# Designing a minibinder for a Burkholderia DUF6378 protein

The target is a DUF6378 domain-containing protein from the Burkholderia cepacia complex.

Target sequence: MPEITETLAERGARYGVFAEHAQIAQELQNAMRTSGGWSKLADDQKQALTVIADKIARMLNGDPDYVDNWHDIIGYAKLVEDRLLGRGVYTPTPLHAVPEEPAECREFRRKQAVENVVRETFRRAYPAEPTNDVIVRAIIAATIVAVTTV

Starting binder: MKRISIDDLSAEALEGLSADMSPEEILEEFRKRQRKHKKNGYPVTLEDLAIAYLWALLEKEEQ

Here is the predicted structure of the unmutated complex.
Amino acid sequence: MPEITETLAERGARYGVFAEHAQIAQELQNAMRTSGGWSKLADDQKQALTVIADKIARMLNGDPDYVDNWHDIIGYAKLVEDRLLGRGVYTPTPLHAVPEEPAECREFRRKQAVENVVRETFRRAYPAEPTNDVIVRAIIAATIVAVTTV
Amino acid sequence: MKRISIDDLSAEALEGLSADMSPEEILEEFRKRQRKHKKNGYPVTLEDLAIAYLWALLEKEEQ
């Protein structure tokens, strides 16, 4: 999205409104995410609820009579309803109802776990130049993580 | 500036390395590769070389 030219005061005010909106939206999303039912939702259900929470936050932080917020809520709810009633053509792959996981997904998780451990080990040594001991520790820790990551 | 990705490093990471090398021997090879990449204008860190090596081992074991 191209950024239009704006003053420092306009940029600061726009961020302040965003920050207040974001706080409300995140509180709503956290309430949803801590529910035991959240993990059972499909991606489109999660996304629709996330956008709906954003529209609720906009109304609570601004004008509750701004009809476009309500229109967007209806639109996202309708998309999910249409899929459930068989009117949509897209069926997302639900993450929480995974059948046998493809080997590529486990490999990706293991590679990510290895990267995280190596970077953390080196980060703890910063700003010192890594010694042989630091590098050996990173290799050992990453090997353990690779073996234990399912 | 042009950067070498960890995937690019990983593709050839196991060449010249063997399973019976000590971690210290592997480290010395990493330092040699780091010097080579710096000389060629594409500097890399020991961290990235270690990640690339371990990724290549994981891929080899998954085959």

All structures and effects on binding here come from computer modelling, and none is measured.

## The binder's second and third helices

Step 1. What does E59N do to the binder's third helix? The starting design cannot be placed reliably on the target, so E59 has no known partner.

Prediction: The edit is damaging. The variant's placement is just as uncertain, so no contact explains the result.

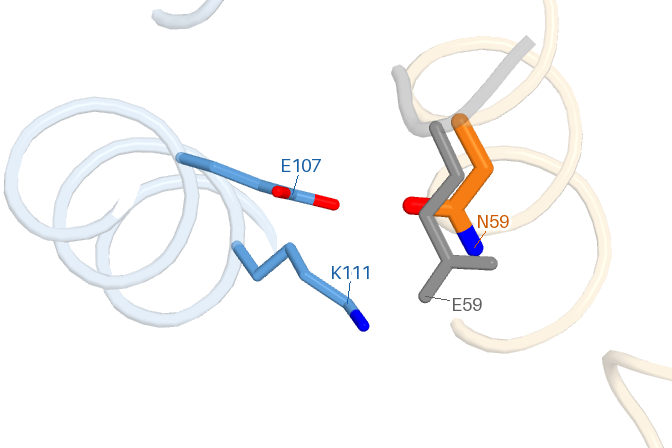
E59N near target E107 and K111, with the old side chain gray, the new one orange and target residues blue. Each close-up shows one of several predicted models, with close polar atoms joined by dashes; the text counts only contacts that most of the models share.

Step 2. What about P23F+E59R, an aromatic ring in the second helix and a charge reversal in the third? Neither old residue has an established contact.

Prediction: Affinity falls. There is still no dependable binding mode, and the blame cannot be divided.

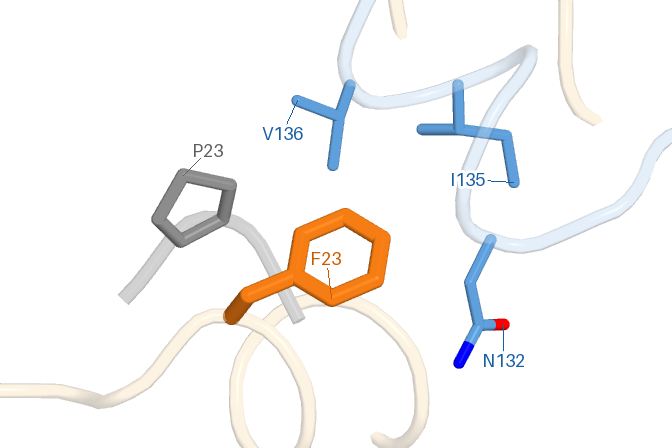
P23F near target N132, I135 and V136.

Step 3. How does the third helix take E47W+A50I, which adds hydrophobic bulk at positions with no known partners?

Prediction: The pair is harmful. The complex remains too uncertain to suggest why, and the starting design stands.

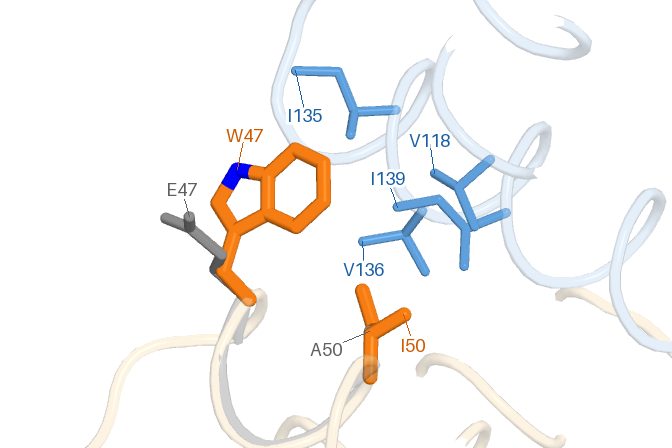
E47W+A50I with target V118, I135, V136 and I139, the old binder laid onto the new pose.

Step 4. What follows from A50V+E59D? A50 gains a small branch and E59 becomes a shorter acid, again with no reliable contacts beforehand.

Prediction: The pair boosts binding and becomes the best design so far. The binder now has a credible pose, with V50 against target V118 and D59 in a salt bridge with target K111. Either the hydrophobic contact or the charge pair could help seat the helix, and neither edit is tested alone.

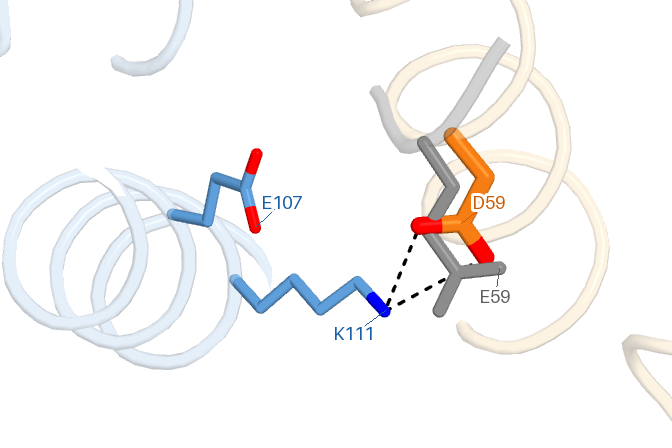
E59D near target E107 and K111.

## The third helix along target R106 to R119

Step 5. What happens with V50A+E62S? V50 rests on target V118, while E62 forms a salt bridge with target R110 and lies against the like-charged E107.

Prediction: Affinity decreases. A50 only grazes V118, and S62 hydrogen-bonds to E107 but gives up the bridge. Thinner packing and the lost charge pair probably outweigh any relief from repulsion.

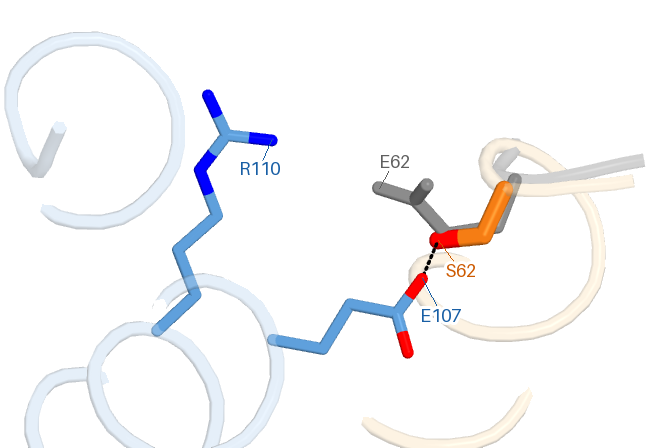
E62S near target E107 and R110.

Step 6. How does I51F+E61D fare? I51 nestles among target E115, V118 and R119, and E61 pairs with target R110.

Prediction: The edits are severely damaging, and the binder no longer has a trustworthy pose. A rigid ring may not fit where isoleucine does, although the shortened acid could also contribute.

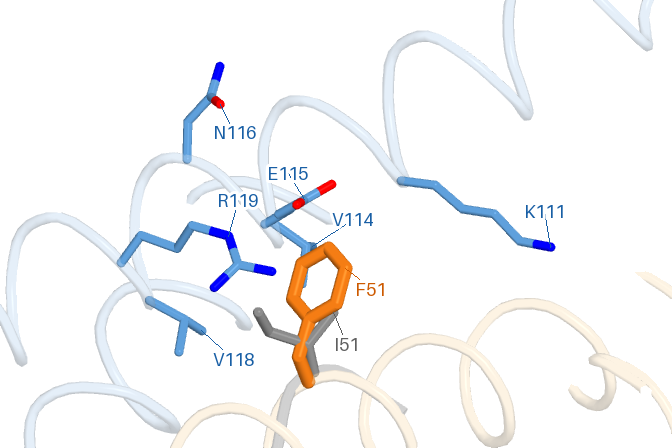
I51F with target K111, V114, E115, N116, V118 and R119, the variant laid onto the earlier design's pose.

Step 7. What does L58V do by itself? L58 lies against target R110 and K111.

Prediction: Affinity rises sharply, making this the best design so far. V58 keeps those neighbours and adds target E107. Elsewhere, binder V50 reaches target I139, L46 meets target F122 and R31 pairs with target E129, though some contacts go, including the bridge from E61 to target R110. The shorter side chain probably lets the whole helix settle more snugly.

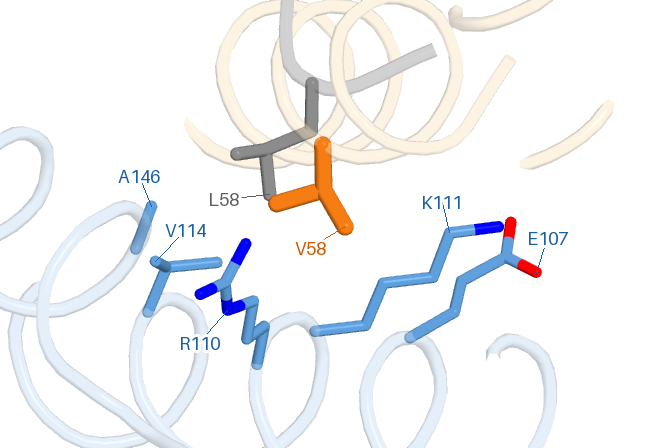
L58V among target E107, R110, K111, V114 and A146.

## The hydrophobic face and its charged rim

Step 8. What comes of L46V+Y53W, shrinking one side chain and enlarging another? L46 leans on target F122, and Y53 just brushes target I139.

Prediction: The pair greatly diminishes binding. V46 contacts target I135 in place of F122, and W53 presses on I139. Meanwhile binder V50 loses I139 and L54 loses target A142. The tryptophan may crowd out its neighbours, or the valine may be too short.

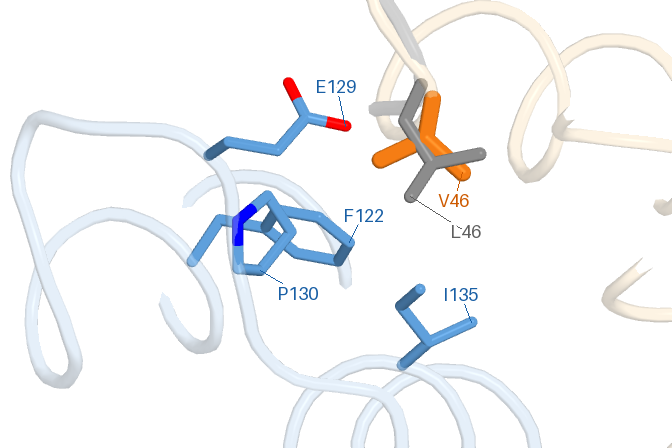
L46V with target F122, E129, P130 and I135, the old binder laid onto the new pose.

Step 9. How about I26V+E62N? I26, in the second helix, has no lasting contact with the target. E62 forms salt bridges with target R106 and R110 and touches E107.

Prediction: This combination is very harmful, leaving no reliable placement. Removing the acid beside the arginines is a plausible cause. Yet the variant with S62 keeps a pose, so trimming I26 may matter too, perhaps within the binder's own fold.

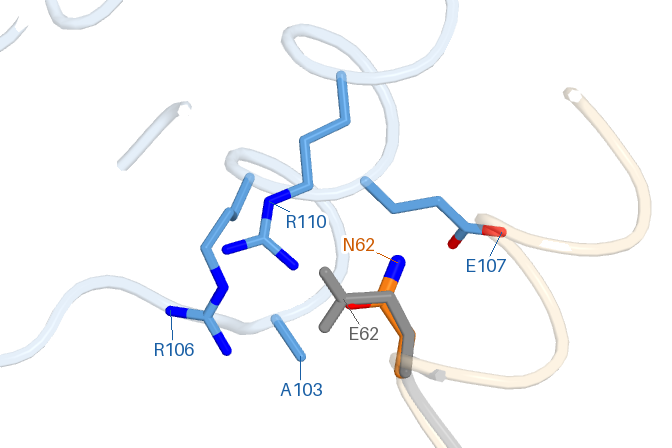
E62N with target A103, R106, E107 and R110, the variant laid onto the earlier design's pose.

Step 10. Does L46M make a difference? It puts a flexible, unbranched side chain where leucine meets target F122.

Prediction: The edit is tolerated, with no clear gain, and is not kept. M46 also lies on F122, so it seems to do the same job. New contacts elsewhere, such as binder V58 with target A146, bring no evident benefit.

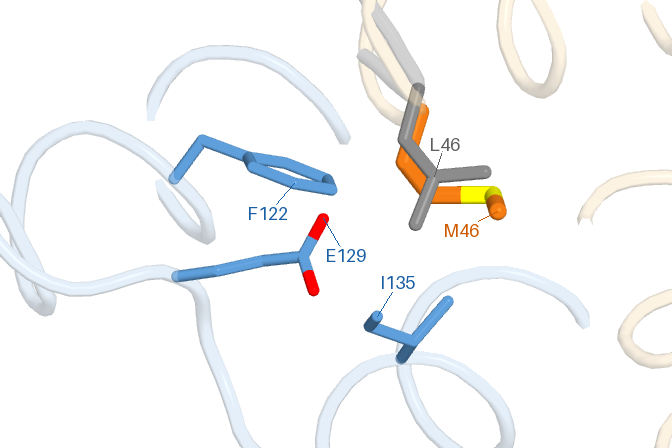
L46M near target F122, E129 and I135.

Step 11. What is the effect of L54G+E61D? L54 sits against target V114 and A142, while E61 now only skims target R110.

Prediction: The pair is advantageous and gives the best design so far. G54 makes only glancing contact with target V114, A142 and A146, but D61 lies against R110 and forms a salt bridge. Binder I26 and F30 now reach target I139, and V50 adds target A138, although R31 loses its bridge to target E129.

Glycine usually destabilizes a helix, but removing the leucine may let the surfaces draw closer. The new bridge could also account for the gain. Since E61D is shared with step 6, suspicion there shifts toward I51F.

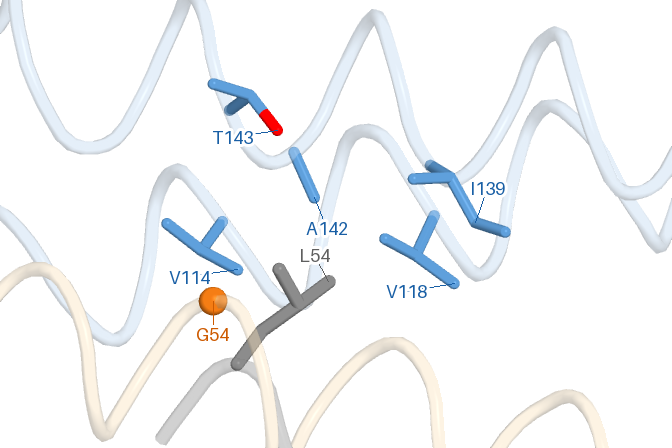
L54G among target V114, V118, I139, A142 and T143.

Step 12. How does this design respond to V50A+E62A? V50 touches target V118, A138 and I139, and E62 still pairs with target R106 and R110 beside E107.

Prediction: Affinity falls. A50 retains only V118, A62 retains only E107, and binder Y53 loses its hydrogen bond to target T143. As in step 5, packing and charge pairing are lost together, so their costs cannot be separated.

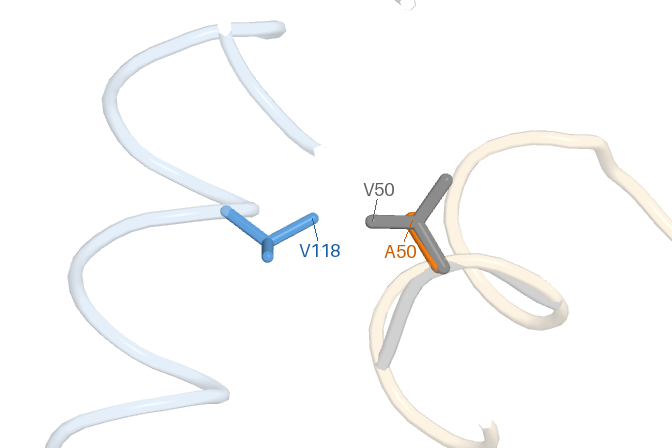
V50A beside target V118, the old binder laid onto the new pose.

## Around target F122, and a binder loop

Step 13. What does L46M do now that L46 rests on target I135?

Prediction: Affinity holds about level, and leucine stays. M46 spans target F122 and I135, a reminder that a wider reach need not improve a design.

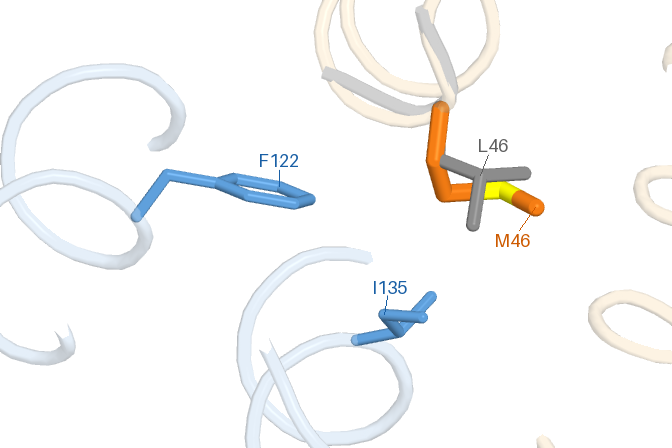
L46M near target F122 and I135.

Step 14. What about R3K, exchanging positive residues in a binder loop where R3 makes no persistent target contact?

Prediction: The edit is harmless but brings no gain, so it is dropped. K3 likewise finds no steady partner, which probably explains the indifference.

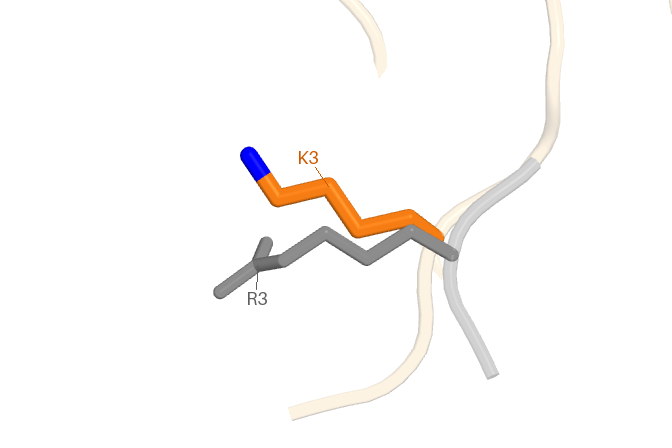
R3K, with no target residue close enough to be drawn.

Step 15. What happens when E47M removes a charge? E47 lies along target R119 and F122 and forms a salt bridge with R119.

Prediction: Affinity is essentially unchanged, and the edit is not adopted. M47 touches the same residues, but the bridge disappears, as does the one from binder D48 to R119. Hydrophobic contact may compensate, or these bridges may contribute little.

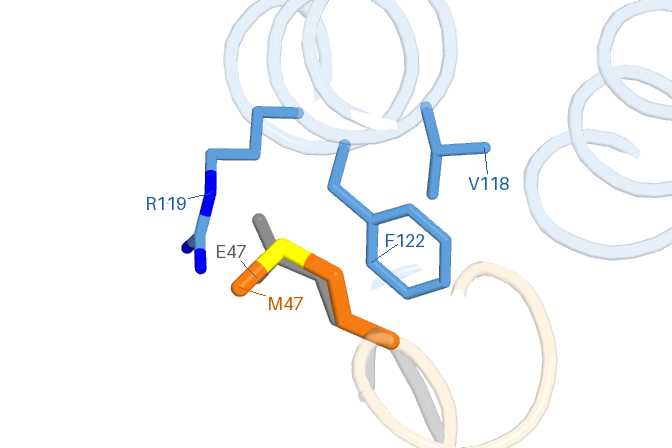
E47M near target V118, R119 and F122.

Step 16. And E47I, placing a branched hydrophobic residue where glutamate meets target R119 and F122?

Prediction: This is tolerated too, with no advantage, so E47 remains. I47 touches only F122, and D48 again loses its bridge. Contact with F122 is common to all three residues, suggesting that charge is dispensable here.

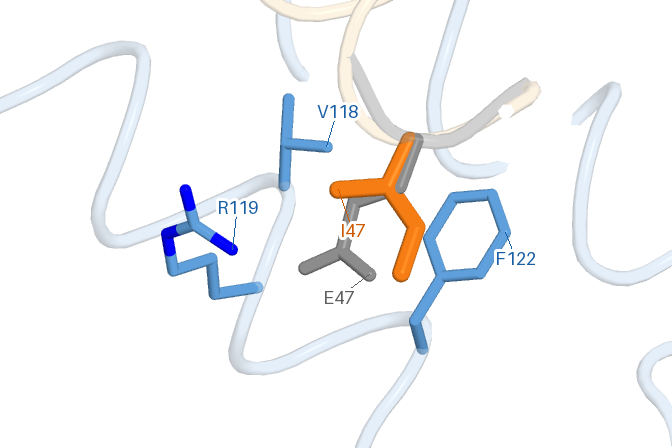
E47I with target V118, R119 and F122, the old binder laid onto the new pose.

## What the target wants

The best design overall comes from step 11 and carries A50V+L54G+L58V+E59D+E61D. It has a confidently modelled interface and is predicted to bind far better than the start.

Final binder: MKRISIDDLSAEALEGLSADMSPEEILEEFRKRQRKHKKNGYPVTLEDLVIAYGWALVDKDEQ

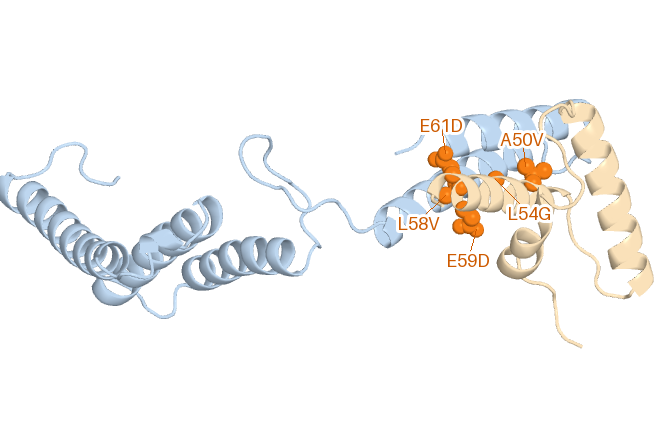
The final complex, with the target pale blue, the binder pale orange and side chains that differ from the start as orange spheres.

The predictions favor a third helix with compact side chains facing the target: valine at 50 against target V118, A138 and I139, isoleucine at 51 beside target E115, V118 and R119, and valine at 58 against target R110, K111 and A146. L58V is the only gain traced to a single edit, and glycine at 54 is favored only in company with D61. Binder Y53, W55 and L57 extend this surface, while the second helix covers target N132 to I140, with I26 and F30 on I139.

At the charged end, the predictions favor acids: D59 for target K111, D61 for target R110, and E62 for target R106 and R110. There is more freedom at 46, which accepts leucine or methionine, and at 47, which accepts glutamate, methionine or isoleucine.

They argue against neutral or positive residues at 59, neutral ones at 62, a return to alanine at 50, valine at 46, and larger rings at 51 or 53. Most of these warnings come from paired edits, so each is less certain on its own.